User: The target is the bacterial peptidoglycan-associated lipoprotein Pal, with this sequence: MCKAQGGVLQSSASQKLGACEVKAVYFGFDDATLEPETRKQLDEDFQCLQQAAFRRAILSGHTDERGTTEYNLALGMRRADAVKKYLAGLGIDFRRLKAVSYGKERPADPGHDEAAWSRNRRVELSTEQ

The starting design is a 94-residue minibinder: MRLRIEQGDNGFPLVIVRPEGGIKNNEEMKEVVRLYRILYKQLAKEYKKDGEKTFKKFKKEYAKFLKERRKEYKKKFKGIDFKEFDELIKEIEK

Computed backbone of the complex, before any changes:
Amino acid sequence: MCKAQGGVLQSSASQKLGACEVKAVYFGFDDATLEPETRKQLDEDFQCLQQAAFRRAILSGHTDERGTTEYNLALGMRRADAVKKYLAGLGIDFRRLKAVSYGKERPADPGHDEAAWSRNRRVELSTEQ
Amino acid sequence: MRLRIEQGDNGFPLVIVRPEGGIKNNEEMKEVVRLYRILYKQLAKEYKKDGEKTFKKFKKEYAKFLKERRKEYKKKFKGIDFKEFDELIKEIEK
């Protein structure tokens, strides 16, 4: 039985766009590198975005709690920008993508261990109408 | 104070600092200035690699961008001391 209940990761980390959904992508500690698995998820998110009607997609960068607020705002922006550049490279109009960072201020999981921190090091994708 | 940052429409890699709930006192303004300084230093490091002419142009554009941000903050947030913000702009223009 699949435990895909989204209380911890999936419901906070995805958005339905009609028949498909876009899902958040995740990062290692202090890192904004798009690993191969991350790029695979972004390819799927891209296909979903191509099928949906939306005015603008918002790419929201987040970090875990370690470090200063200012440092983490900048790190979150680097993550969001990396995702933006990747999606634009796949063909989404650059003007329809907006990078935002919340740093460590909006944890998906407020815990204080690696399991929580790995869930917080992320970029979430959402759309505006 | 909760902060977010977002890319400006005409100013990539220039990013706008958005204080959620507004800037209520001079300590919060100091946090905003600190963040703009961090963002500036990261970009300056990259633009220095492209030569002095490019770096000088970048500094001029960044200072102009901060002056636009200052004008918006002054309009939106009353009673805030902009001394440190203006010092950052002046530092960049040197």
């Amino acid at each position: 039985m699949c435990k895909a209940q989204g209380g911890v990761l999936q419901s906070s980390a995805s958005q339905k766009l009609g028949a498909c959904e876009v899902k958040a992508v995740y990062f290692g500690f202090d890192d904004a590198t798009l690993e191969p698995e991350t790029r695979k998820q972004l390819d799927e998110d891209f296909q979903c975005l191509q099928q949906a009607a939306f005015r603008r997609a918002i790419l929201s960068g987040h970090t875990d709690e370690r470090g200063t607020t200012e440092y983490n705002l900048a790190l979150g922006m680097r993550r969001a920008d990396a995702v933006k550049k990747y999606l634009a490279g796949l063909g989404i109009d650059f003007r329809r993508l907006k990078a935002v960072s919340y740093g460590k201020e909006r944890p998906a999981d407020p815990g204080h261990d690696e399991a929580a921190w790995s869930r917080n090091r992320r970029v979430e994708l959402s759309t505006e109408q | 104070m909760r902060l977010r940052i977002e890319q400006g429409d005409n100013g990539f890699p220039l990013v706008i600092v958005r204080p959620e709930g507004g800037i209520k006192n001079n300590e919060e303004m100091k946090e905003v200035v600190r963040l703009y300084r961090i963002l500036y230093k990261q970009l300056a490091k990259e633009y220095k690699k492209d030569g002095e002419k490019t770096f000088k142009k970048f500094k001029k554009e960044y200072a102009k961008f901060l002056k636009e941000r200052r004008k918006e903050y002054k309009k939106k947030f009353k009673g805030i001391d902009f001394k440190e913000f203006d010092e950052l702009i002046k530092e960049i223009e040197k």

How does it sit on Pal?

Advisor: All structures and binding effects here are computed predictions, with no experimental measurement behind them. The binder's first strand runs alongside a Pal strand, with backbone hydrogen bonds from binder I5 to Pal S101 and from binder Q7 to Pal A99. Binder L3, I5 and V15 cover Pal's hydrophobic L73 and M77, while the first binder helix brings L35 and I38 against Pal E70. Salt bridges join binder E6, E20 and R34 to Pal K98, R106 and E70, respectively.

User: How would you describe the impact on binding of R to H at position 4 together with E to M at position 31?

Advisor: Positive, most likely. On the binder's first strand, H4 lies against Pal Y102 as the arginine does. In the helix, either residue at 31 only grazes Pal E70, and elsewhere binder F12 loses touch with Pal D81. Histidine may suit the neighbouring aromatic ring, and methionine removes a negative charge near E70, but this variant cannot separate the two effects. It becomes the reference, the best design so far.

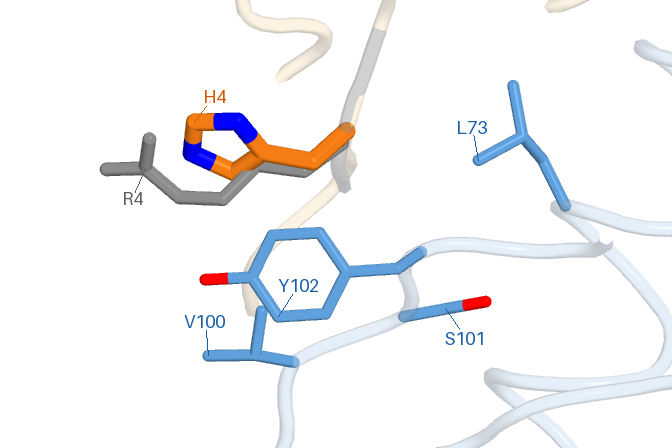
R to H at position 4 near Pal V100 and Y102, with the old side chain gray, the new one orange and target residues blue. These views use one predicted model apiece and draw its polar contacts as dashes; a bond that most other predictions lack is treated as absent in the text.

User: Where does the variant with I to V at position 5 land relative to the reference?

Advisor: Above it in the predictions, so V5 is carried forward. Valine keeps isoleucine's contacts with Pal L73, M77 and S101, including the backbone hydrogen bond. Both are branched residues suited to strands, and the smaller may fit more comfortably, though the contacts show no difference.

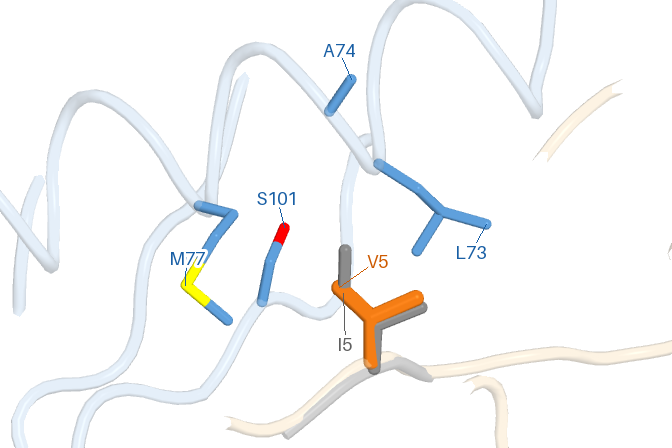
I to V at position 5, with Pal L73, M77 and S101.

User: What's the effect on binding of L to M at position 39?

Advisor: Negative, as modelled. From the binder helix, leucine rests against Pal A74, whereas methionine finds no lasting contact with the target. Its flexible chain may settle less readily against such a small side chain. L39 stays.

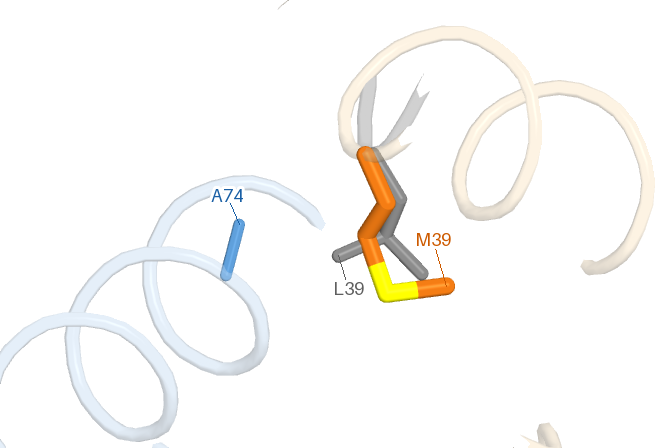
L to M at position 39, with Pal A74.

User: How would you describe the impact of R to K at position 2?

Advisor: Negligible, most likely. In the reference, this loop arginine touches Pal E105 and hydrogen-bonds to its backbone, but also sits near the like-charged Pal R106. Lysine only brushes E105, so losing a bond and easing a repulsion may cancel out. The reference keeps R2.

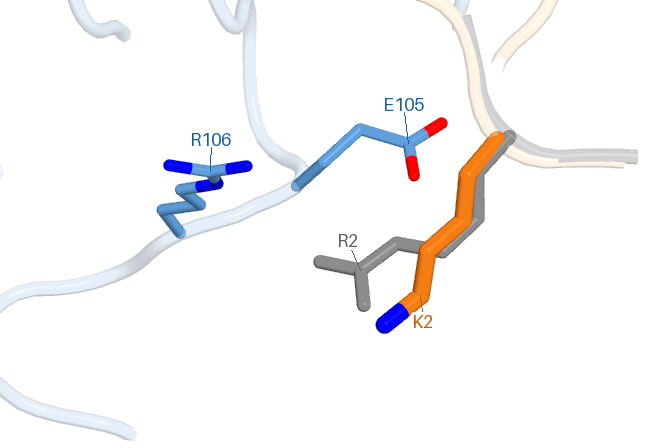
R to K at position 2, with Pal E105 and R106.

User: Where does Q to M at position 42 land?

Advisor: Below the reference, by prediction, so it is dropped. Both side chains reach from the binder helix to Pal R78. Glutamine's polar amide may be a better neighbour for that charged residue, although no specific hydrogen bond appears.

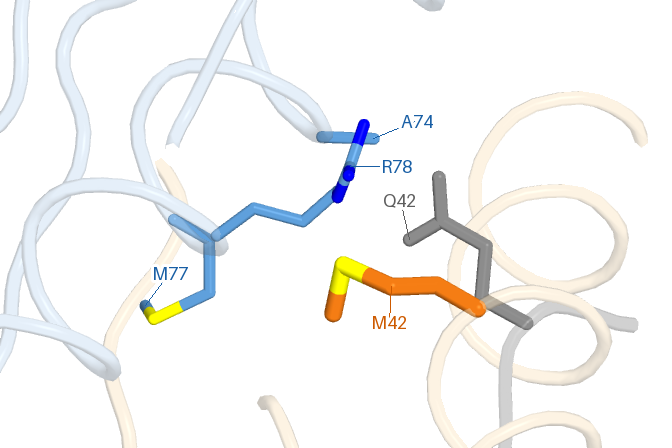
Q to M at position 42, with Pal A74, M77 and R78.

User: What's the effect of H to R at position 4 combined with V to M at position 15?

Advisor: Negative, in the predictions. R4 touches Pal V100 as well as Y102, and M15, on the second binder strand, meets Pal M77 just as valine does. Meanwhile binder V5 no longer nestles against Pal S101. The strand may sit less well, but neither mutation can be blamed from this pair alone, and neither is kept.

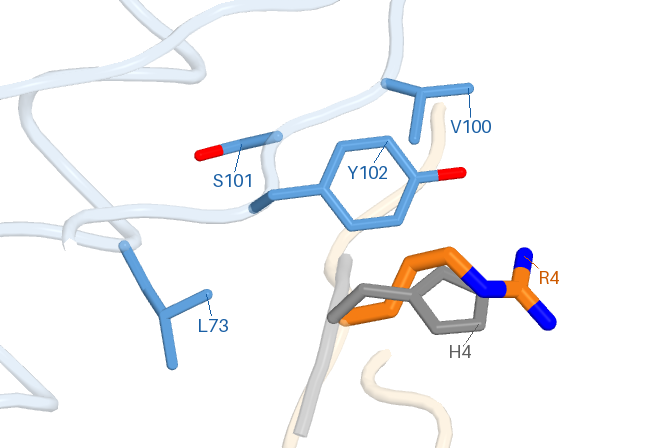
H to R at position 4 in the double variant, with Pal V100, S101 and Y102.

User: How would you describe the impact of H to R at position 4 on its own?

Advisor: Strongly negative, most likely. Arginine still reaches Pal Y102, but the snug contact between binder V5 and Pal S101 disappears again. This isolates a preference for histidine in the current reference, perhaps because its compact ring lets the neighbouring residue sit properly. It also hints that M15 softens the loss in the preceding pair. H4 stays.

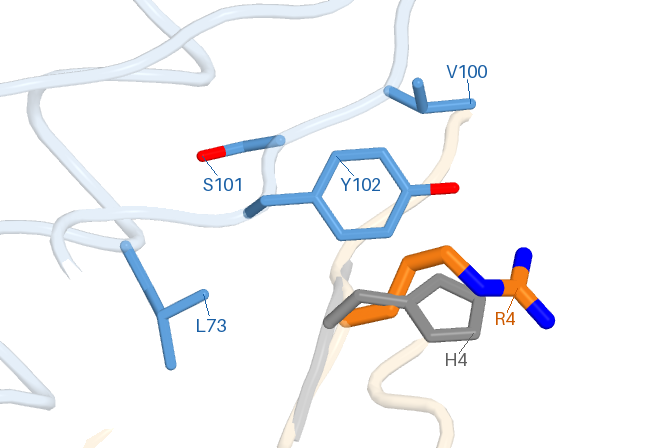
H to R at position 4 as a single mutation, with Pal V100, S101 and Y102.

User: Where does Q to V at position 42 land?

Advisor: Far below the reference, as computed. Valine still touches Pal R78, so the contacts don't explain the drop. Like methionine, it gives up a polar group beside a charge, and its branching near the backbone is also poorly suited to a helix. Q42 remains.

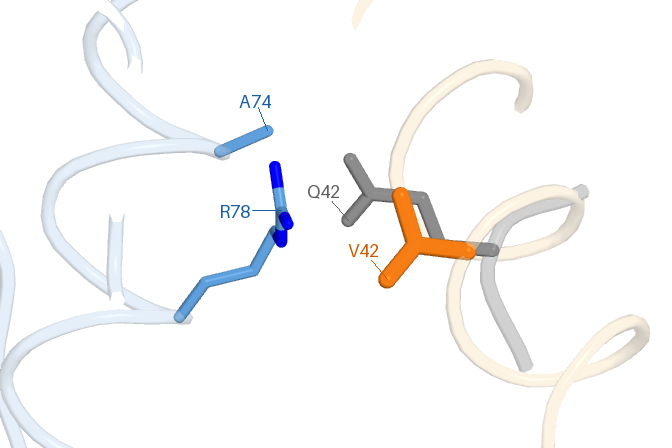
Q to V at position 42, with Pal A74 and R78.

User: What's the effect of Q to V at position 7?

Advisor: Negative, and predicted to be large. This strand glutamine hydrogen-bonds to Pal D81 and K84 and lies against Pal M77 and A99. Valine retains the M77 contact and the backbone bond to A99, but has no amide to serve the charged pair. Binder D9 also loses its salt bridge to Pal K98. The missing polar links probably account for the loss, and Q7 stays.

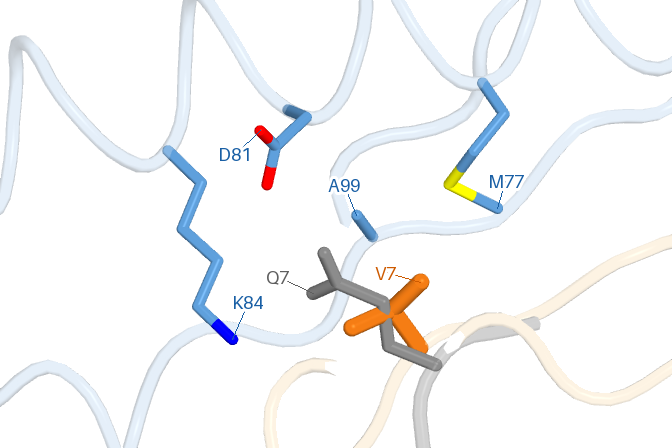
Q to V at position 7, with Pal M77, D81, K84 and A99.

User: How would you describe the impact of L to V at position 35?

Advisor: Negligible, most likely. Either side chain reaches from the binder helix to both Pal E70 and L73, so valine seems to offer enough hydrophobic surface for this spot. With no clear gain, the reference keeps leucine.

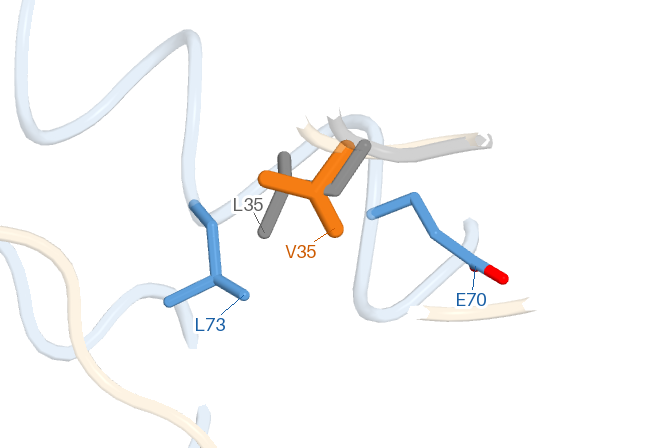
L to V at position 35, with Pal E70 and L73.

User: Where does L to F at position 39 land?

Advisor: Far above the reference, by prediction. Leucine reaches only Pal A74, while phenylalanine spans A74 and M77. A broad, rigid ring plausibly covers this hydrophobic patch better than leucine or the flexible methionine, and aromatic rings often pair well with a methionine sulfur such as M77's. Binder Q42 loses its contact with Pal R78, evidently an affordable trade. F39 joins the reference.

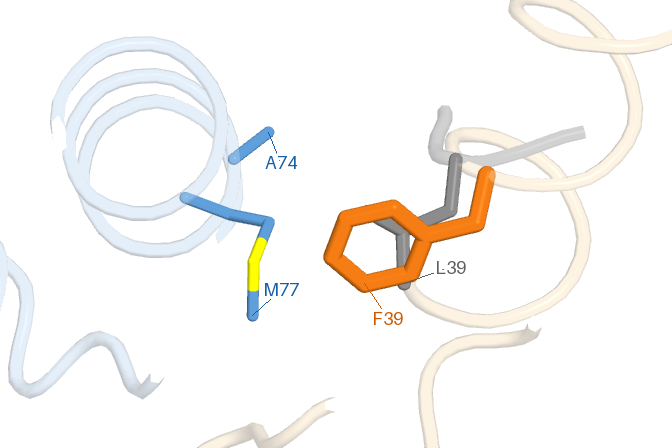
L to F at position 39, with Pal A74 and M77.

User: What's the effect of L to A at position 35?

Advisor: Sharply negative, as modelled. Alanine loses Pal L73 and only skims E70. The surroundings shift too: binder R2 gains contact with Pal E105 and R106, and binder V5 with L73, while binder E6 leaves Pal V100 and binder M31 leaves E70. Since valine is tolerated here, a lone methyl group is probably too small to fill the space. L35 stays.

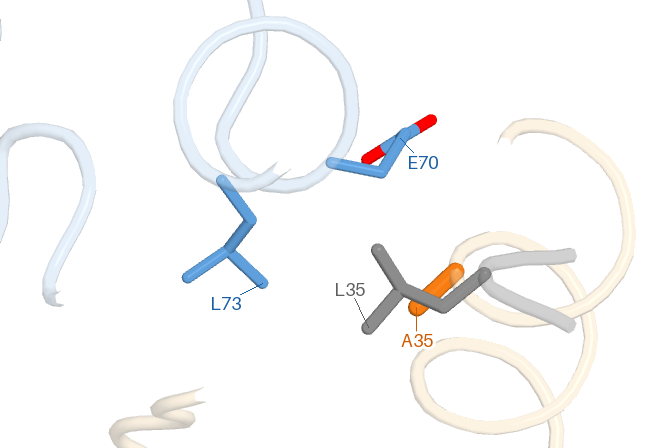
L to A at position 35, with Pal E70 and L73.

User: How would you describe the impact of L to A at position 35 plus I to L at position 80?

Advisor: Strongly negative, most likely. A35 again hardly reaches Pal E70, and binder position 80, in a loop, makes no persistent target contact with either residue. Binder F39 picks up Pal L73, but binder M31 loses E70 and binder D9 loses its bridge to Pal K98. The result resembles alanine alone, and both mutations are discarded.

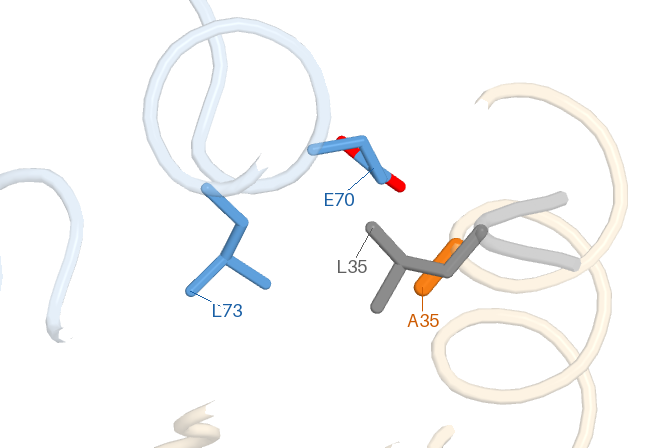
L to A at position 35 in the variant with L80, with Pal E70 and L73.

User: Where does I to L at position 38 land?

Advisor: Far below the reference in the predictions. Isoleucine sits firmly against Pal E70, whereas leucine makes only glancing contact with E70 and A74. Binder R2 moves away from Pal R106, but the bridge from binder D9 to Pal K98 also goes. The two side chains are the same size, so branching shape seems to matter at this helix position. I38 is retained.

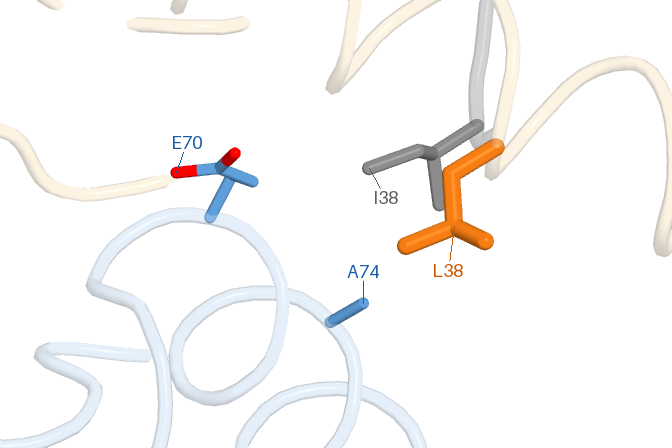
I to L at position 38, with Pal E70 and A74.

User: What's the effect of P to N at position 13 together with L to A at position 35?

Advisor: Negative, as computed. Neither residue at loop position 13 holds a target contact, and A35 just brushes Pal E70 and L73. Binder R2, V5 and I38 gain contacts with Pal E105, L73 and A74, respectively, but binder E6 loses Pal V100, and binder D9 loses its bridges to Pal R56 and K98. The drop is milder than with alanine alone, so N13 may compensate indirectly. The reference is unchanged.

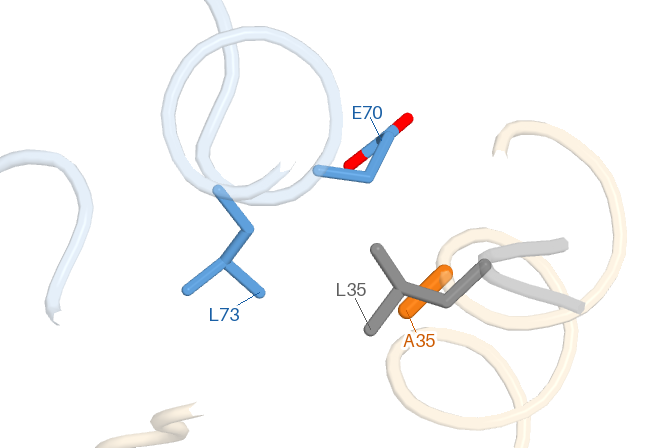
L to A at position 35 in the variant with N13, with Pal E70 and L73.

User: How would you describe the impact of Y to F at position 40?

Advisor: Negligible, most likely. Although next to F39 in the binder helix, this position has no stable contact with Pal as either residue, which fits the hydroxyl group making little difference. Y40 stays.

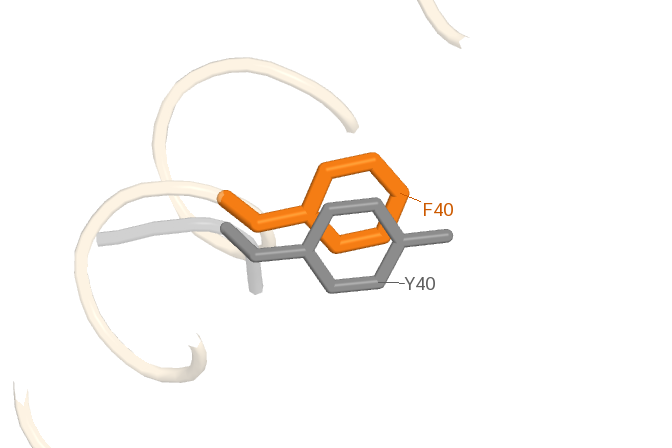
Y to F at position 40, with no target residue close enough to be drawn.

User: Where does L to Y at position 35 land?

Advisor: Far below the reference, as modelled. Tyrosine still meets Pal E70 and L73, but binder M31 loses E70 and binder F39 loses Pal M77. The bulky ring may push its helix neighbours off the target. Taken with alanine and valine, this suggests a space sized for a medium aliphatic residue, and L35 remains.

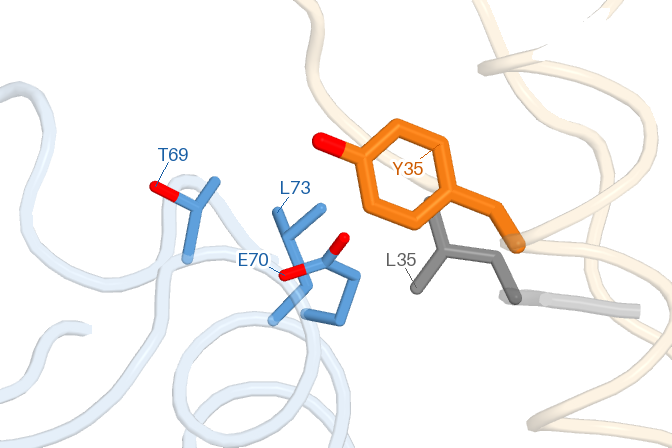
L to Y at position 35, with Pal T69, E70 and L73.

User: What's the effect of E to I at position 6 along with R to K at position 34?

Advisor: Heavily negative, by prediction. On the strand, I6 still lies against Pal K98 and V100 but cannot form glutamate's salt bridge with K98. On the helix, K34 touches Pal E70 yet loses arginine's bridge, despite keeping the positive charge. Either loss could contribute, and their shares are unknown. Neither mutation is kept.

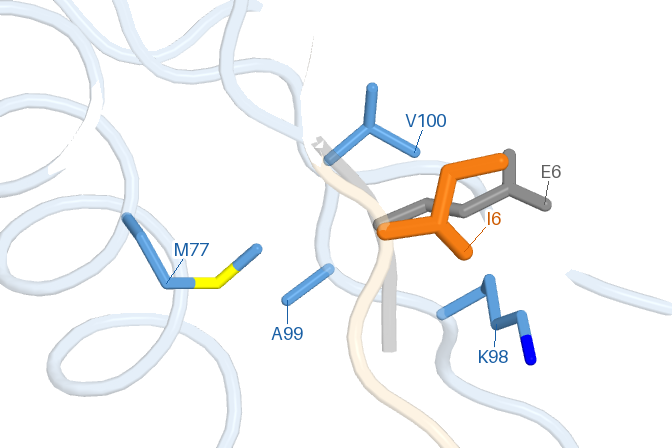
E to I at position 6, with Pal K98, A99 and V100.

User: Which design comes out best overall?

Advisor: The one combining H4, V5, M31 and F39: MRLHVEQGDNGFPLVIVRPEGGIKNNEEMKMVVRLYRIFYKQLAKEYKKDGEKTFKKFKKEYAKFLKERRKEYKKKFKGIDFKEFDELIKEIEK

It is predicted to bind far better than the starting design, and its modelled interface is a confident one.

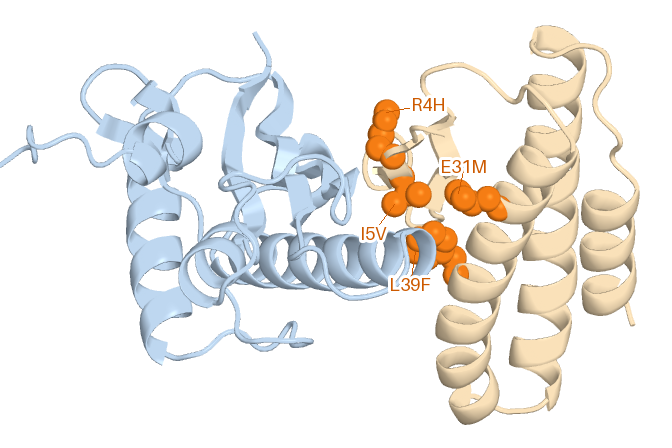
The whole final complex, with Pal pale blue, the binder pale orange and side chains that differ from the start as orange spheres.

User: What does this target want from a binder?

Advisor: The predictions favor a strand paired with Pal at A99 and S101, with a helix covering Pal E70, L73, A74 and M77. On the binder strand, they prefer histidine at 4 beside Pal Y102, a compact valine at 5, and glutamine at 7 to hydrogen-bond with Pal D81 and K84.

On the binder helix, they favor phenylalanine at 39 across Pal A74 and M77, leucine or valine at 35, and isoleucine at 38. M31 rests against Pal E70, though it is never tested alone. Around this core, the best model pairs binder E6 and D9 with Pal K98, D9 also with Pal R56, binder E20 with Pal R106, and binder R34 with Pal E70.

The predictions argue against arginine at 4, valine at 7, alanine or tyrosine at 35, leucine at 38, methionine at 39, methionine or valine at 42, and giving up the salt bridges at 6 and 34 together. Added hydrophobicity is expected to help where its shape fits Pal's nonpolar patch, while the charged rim appears to need polar partners.